The target is (d)CMP kinase from Bacillota.

Target sequence: MMFVCIMGDSCTGKSTLAKTLAKRIDAEVMTGKDYLRLAKDERSAEAVFKKKAESASQSNQHLFYVITEKTQLSLVPDQALRILVTASLETIKDRFAKRMGGNLPKPVEQMLERKYGMFEREQYDCRVNTDQDDFETAMSDILEQLQRIEKNQT

Starting minibinder sequence: RDEPLIRLVARLTGIPFEVTAFFFDMFDFVERNGPGSVPEDALKKMERLVHEMTPKQTERLFGLLAP

All structures and outcomes here are computed predictions, plausible but untested by experiment.

What happens when the starting binder, our first baseline, receives H51V+L65W? H51, in helix 3, rests against target P107, and L65, in helix 4, against target K33.

Result: Predicted affinity is much lower. V51 only grazes P107, while W65 lies against target R99 and M100 instead of K33. Binder F24 loses K33 too. The bulky tryptophan may disturb the fit, but either change could be responsible.

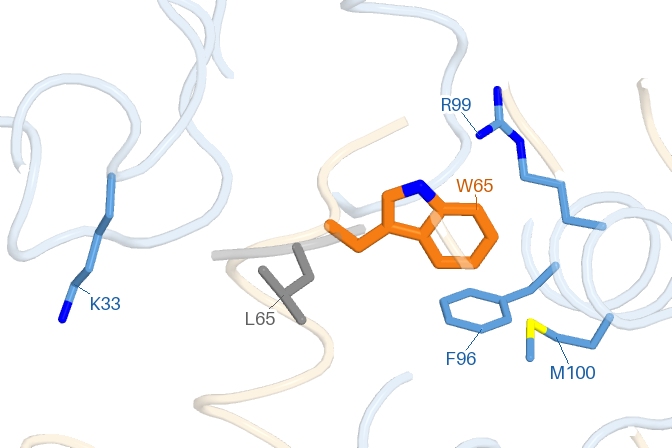
L65W with target K33, F96, R99 and M100, showing the old side chain in gray, the new one in orange and target residues in blue. Each close-up shows one of several predicted models, with close polar atoms joined by dashes; some don't hold up in repeat predictions, and the text doesn't count them.

How does E47L+E59I, which trades two acids for hydrophobic residues, compare? E47, in helix 3, hydrogen-bonds to target N103 and touches P105. E59, in helix 4, touches target M111 and forms a salt bridge with R114.

Result: The predicted effect is negative. L47 contacts N103 and P105, and I59 keeps M111, but the hydrogen bond and salt bridge are gone. Losing either could explain the decline.

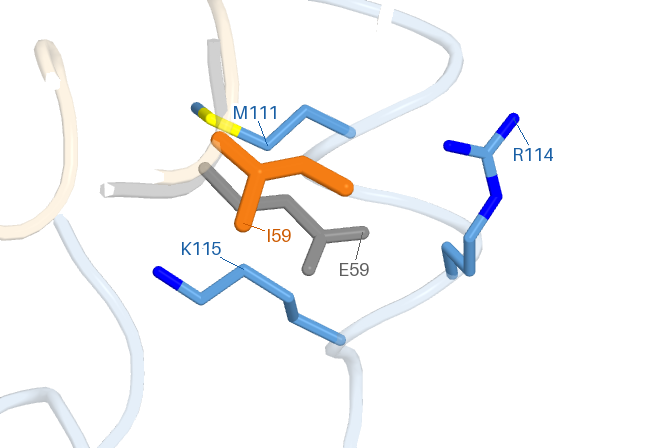
E59I beside target M111, R114 and K115.

What about E31R+L64P? E31, in helix 2, forms a salt bridge with target K19, and L64, in helix 4, leans on target K33.

Result: Predicted affinity is about the same, and the baseline stays. R31 has no stable partner, P64 meets target E69, and binder P35 and L43 pick up target G101. Gains may offset losses, or the K19 bridge may simply matter little.

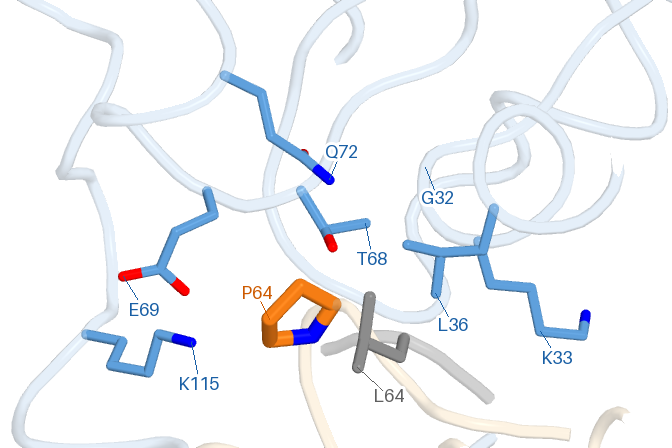
L64P among target G32, K33, L36, T68 and E69.

Does T58V, which replaces a hydroxyl with a methyl group, make a difference? T58 sits in helix 4, against target M111.

Result: The predicted effect is neutral, so the change is not kept. V58 reaches target P107 and V108 as well as M111, a reminder that added contacts need not improve a design.

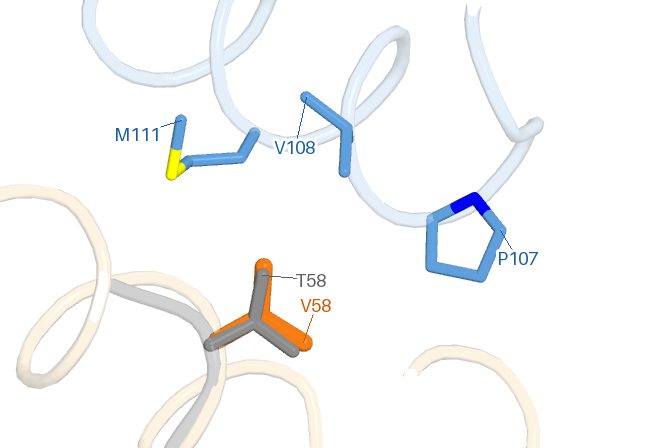
T58V near target P107, V108 and M111.

What does L8F do in helix 1? The leucine there touches target L36.

Result: Predicted affinity is much higher, and this mutant becomes the baseline. F8 keeps L36 and extends across target K40, D41 and E42, while binder R11 gains a hydrogen bond to the K40 backbone. The broad, flat ring probably covers surface that leucine cannot reach. Even charged residues offer backbone and side-chain carbons for a ring to lie against.

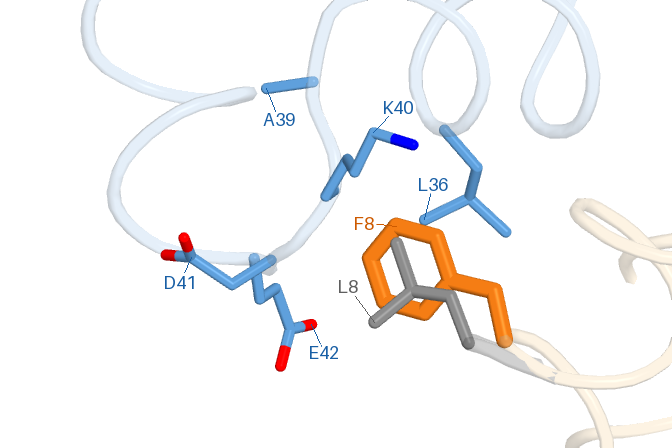
L8F alongside target L36, K40, D41 and E42.

With F8 in place, how does T58F+P67D fare? T58 now contacts target V108 and M111. P67, at the binder's C-terminal tip, only brushes target S10, C11, K14, S15, T68 and R99.

Result: Predicted affinity hardly moves, and neither change is retained. F58 touches target P107 and M111. D67 contacts target T31 and hydrogen-bonds with S15, G32 and T68. However, binder F62 loses M111 and binder A66 loses its bond to S10, so the mutant may merely exchange one set of contacts for another.

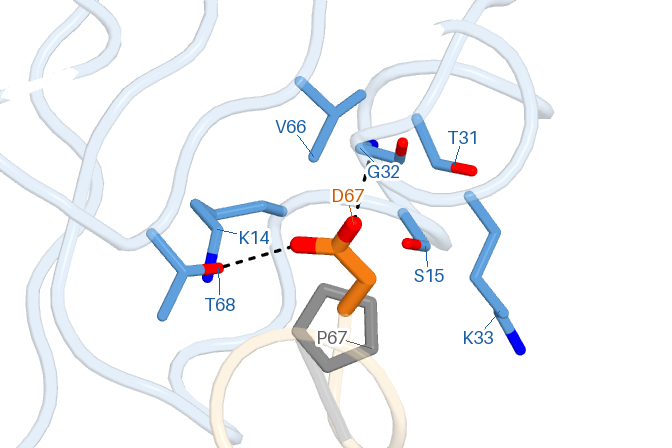
P67D with target S15, T31, G32 and T68.

What follows from F8K, which puts a flexible, charged chain in helix 1? The baseline's ring spans target L36, K40, D41 and E42.

Result: The predicted effect is negative. K8 touches L36 and K40 and hydrogen-bonds to the backbone of target L36 and A39, but no longer covers D41 or E42. Binder R11 trades its K40 bond for a salt bridge with E42. These polar links apparently cannot replace the ring's broad contact.

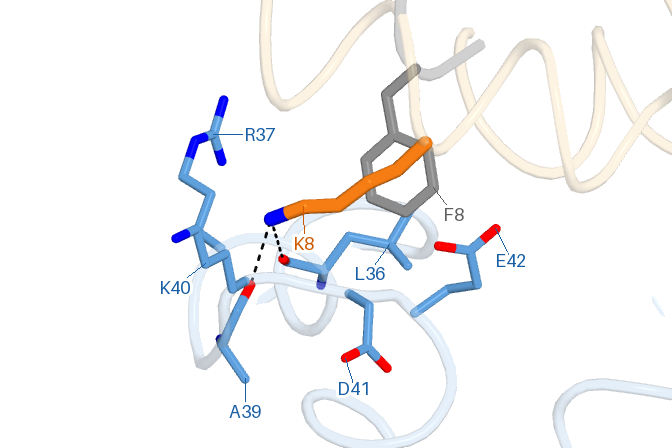
F8K beside target L36, A39, K40, D41 and E42.

How does helix 2 respond to F27N? F27 lies against target R99 and M100.

Result: This mutant has much lower predicted affinity. N27 makes no lasting contact with the target, and binder F8, L12 and P35 also lose contacts. A short, polar amide probably cannot cover the methionine and the arginine's carbon chain as the ring does.

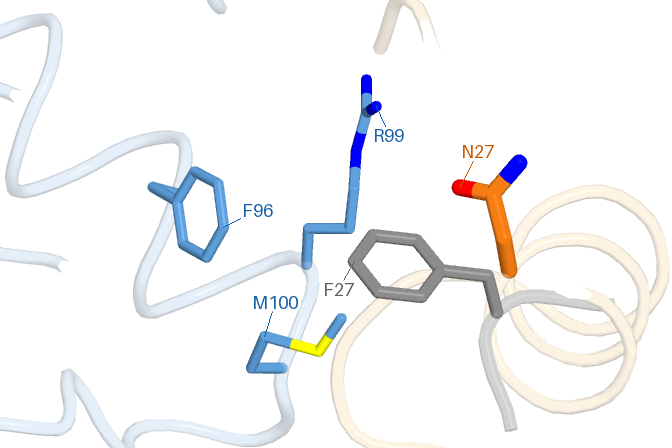
F27N with target F96, R99 and M100.

What if helix 4 takes E59W? In this baseline, E59 touches target M111 and K115 and pairs with the charge of R114.

Result: Predicted affinity is lower. W59 hydrogen-bonds to target E69 and lies against E69, R114 and K115. It gives up both the salt bridge and M111, which seem to be worth more than the new contacts.

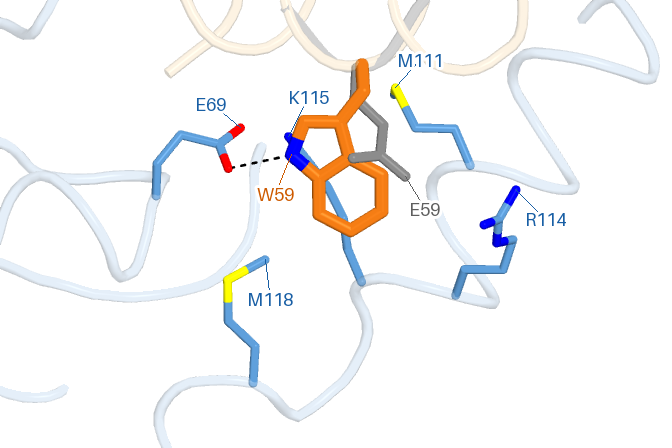
E59W among target E69, M111, R114 and K115.

And E59D? This shortens by one carbon the acid that meets target M111, R114 and K115.

Result: Here too the predicted effect is negative. D59 keeps the R114 salt bridge and the K115 contact, adding a backbone hydrogen bond to K115, but it loses M111. Charge alone seems insufficient, and contact with the methionine may matter.

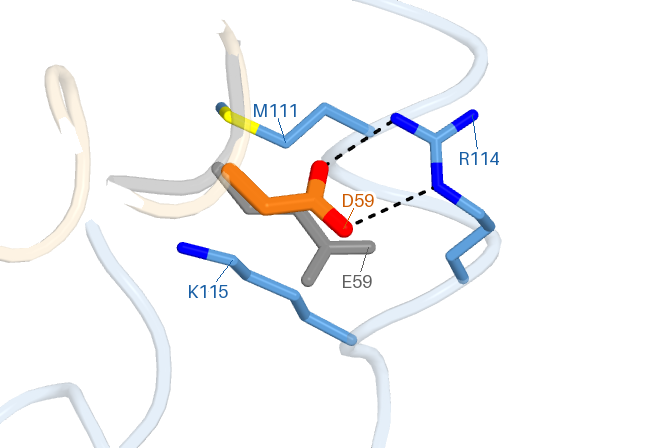
E59D near target M111, R114 and K115.

What does one extra carbon do in V50L? V50, in helix 3, sits against target P105, P107 and V108.

Result: The predicted effect is strongly negative. L50 touches the same residues, but binder P35 loses target K98 and G101, and binder L43 also loses G101. The longer side chain may act as a wedge, holding neighboring parts of the interface apart.

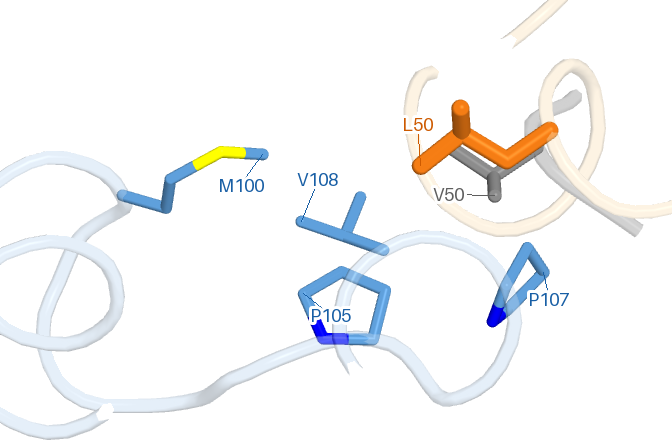
V50L facing target P105, P107 and V108.

Where does S37A+V50A rank? S37 lies in a binder loop with no regular target partner, while V50 meets target P105, P107 and V108.

Result: Predicted affinity is higher, and both changes join F8 in the baseline. A37 still has no partner, A50 touches only P105, and binder F27 gains target F96. A small residue at 50 may let the binder settle more comfortably, consistent with V50L, although a contribution from S37A cannot be excluded.

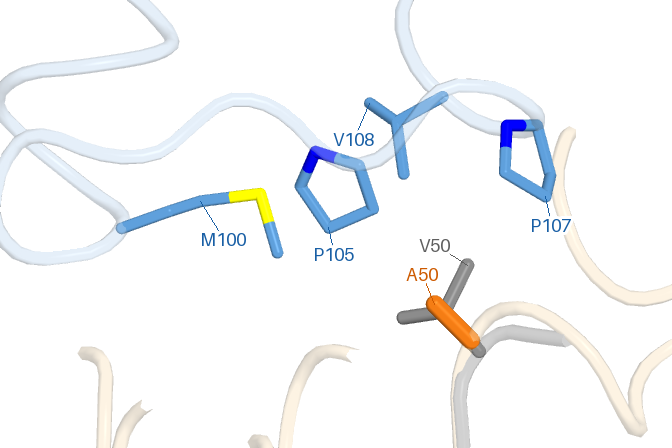
V50A with target M100, P105, P107 and V108.

What comes of V30E in helix 2? V30 rests against the target's positively charged R99.

Result: Predicted affinity is much lower. E30 keeps that contact and adds a salt bridge to R99, yet binder F27, P35 and A50 lose target F96, G101 and P105, respectively. Accommodating a longer side chain and stripping water from its charge may cost more than the bridge returns.

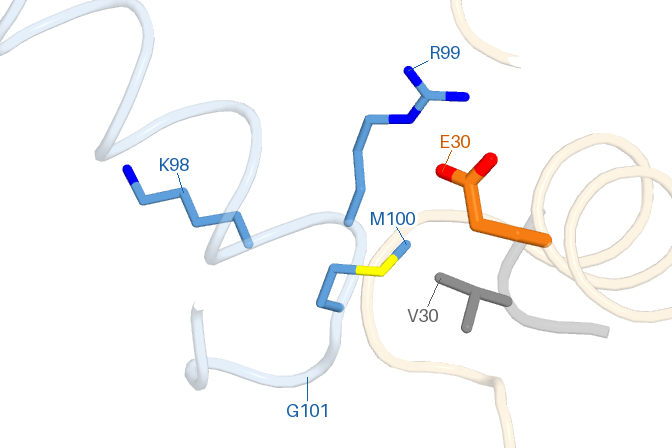
V30E beside target K98, R99, M100 and G101.

Does P55A matter? P55, in helix 4, makes only glancing contact with target R114.

Result: Predicted affinity is essentially unchanged, and the baseline stands. A55 is just as peripheral, which probably explains the indifference, though binder F27 does lose target F96.

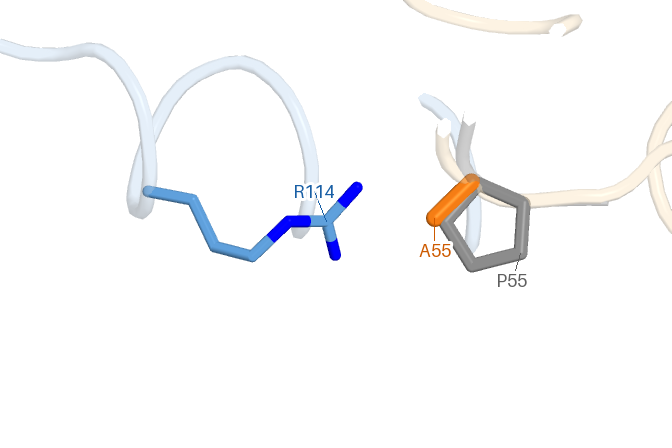
P55A near target R114.

How do two acids near the C-terminus, L65D+P67D, perform? L65 now just skims target R99, and P67 shares a backbone hydrogen bond with target C11.

Result: The predicted effect is negative. D65 forms a salt bridge with R99, and D67 makes a web of hydrogen bonds along target C11 to T16. Meanwhile binder L12, F27 and L64 lose target E42, M100 and G32, respectively. The polar gains may come at the expense of packing elsewhere, but neither change can be singled out.

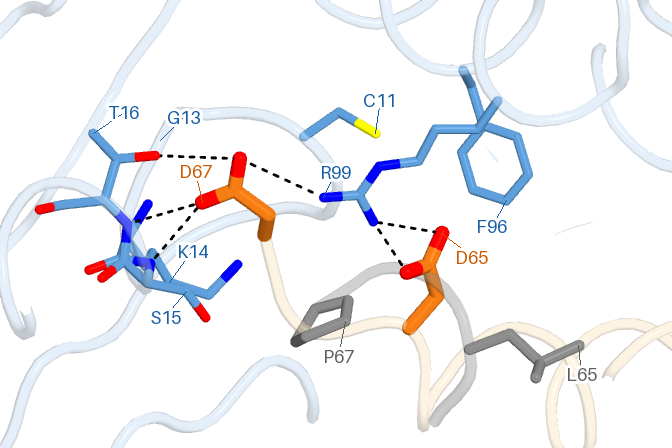
L65D+P67D with target C11, G13, K14, S15, T16 and R99.

What is the effect of L5V+E59R? L5, in helix 1, contacts target K33, L36 and R37. E59 touches target M111 and K115, with no R114 salt bridge in the present baseline.

Result: The predicted effect is neutral, and the mutant is set aside. V5 keeps only R37. R59 retains M111 and K115 and forms a salt bridge with target E69, though it sits near the like charge of K115. Attraction and repulsion may balance, or the two changes may offset each other.

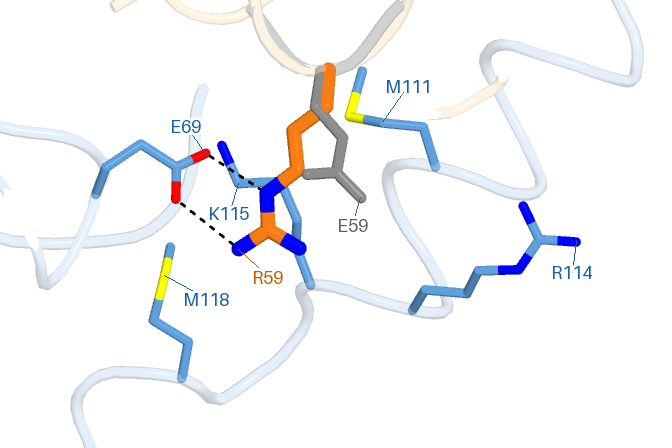
E59R among target E69, M111, R114 and K115.

How about L5D+H51Y? L5 lies along target K33, L36 and R37, and H51 meets target P107.

Result: Predicted affinity comes out lower. Y51 keeps P107. D5 gives up the leucine's packing for a salt bridge with R37, while binder D2 loses its own bridge to that arginine and F8 loses target K40 and D41. Disruption around helix 1 is a plausible cause, though H51Y may contribute.

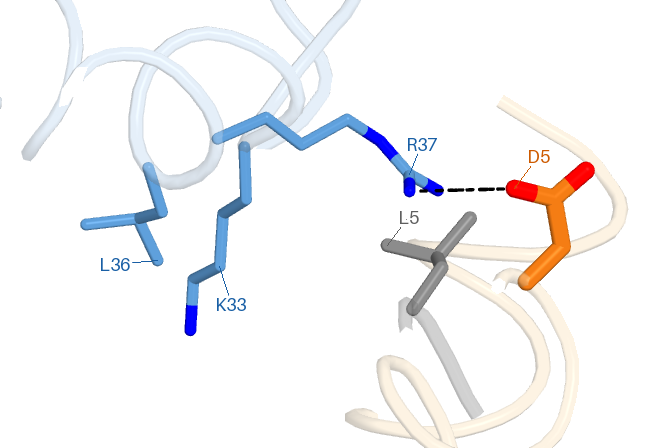
L5D beside target K33, L36 and R37.

What happens with F8I+V30Y, which removes one ring and adds another? F8 covers target L36, K40, D41 and E42, and V30 touches target R99.

Result: The predicted effect is large and negative. I8 reaches only L36, and binder R11 loses its bond to K40. Y30 contacts target K98 and R99, but binder F27 loses target M100. Both reduced coverage at 8 and crowding at 30 would fit the earlier mutants, and their shares cannot be separated.

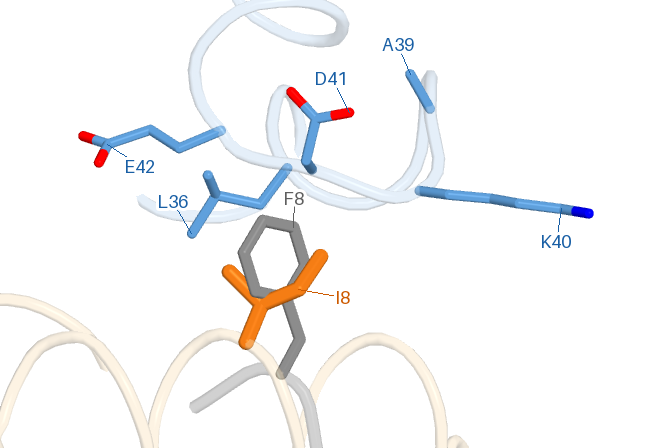
F8I with target L36, K40, D41 and E42.

The best design of the series is L8F+S37A+V50A, with much higher predicted affinity than the start and a confidently modelled interface.

Final sequence: RDEPLIRFVARLTGIPFEVTAFFFDMFDFVERNGPGAVPEDALKKMERLAHEMTPKQTERLFGLLAP

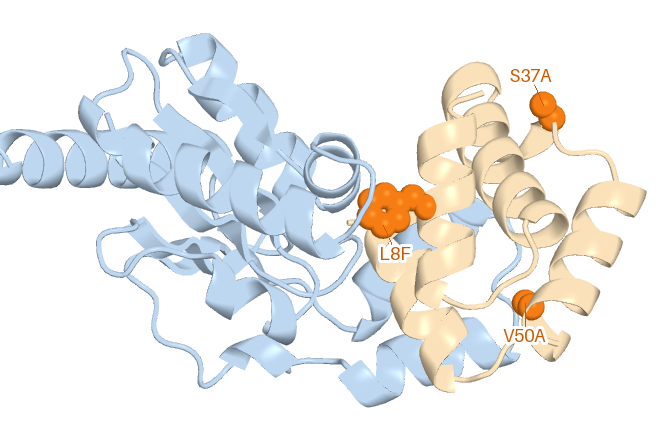
The whole final complex, with the target in pale blue, the binder in pale orange and the side chains that differ from the start as orange spheres.

So what does this target want from a binder? The predictions favor well-fitted, largely nonpolar contact. The clearest preferences are for phenylalanine at binder position 8, across target L36 and K40 to E42, and at 27, against target F96, R99 and M100. They also favor a compact valine at 30, beside target R99, and a small residue at 50, beside target P105, with alanine ranking best when accompanied by S37A. In helix 4, binder T58, E59 and F62 gather around target M111, and glutamate at 59 outranks both aspartate and tryptophan. Binder positions 55 and 58 appear more tolerant.

The predictions disfavor removing the ring at 8 or 27, enlarging the side chain at 30 or 50, and adding salt bridges or hydrogen bonds at the cost of existing packing.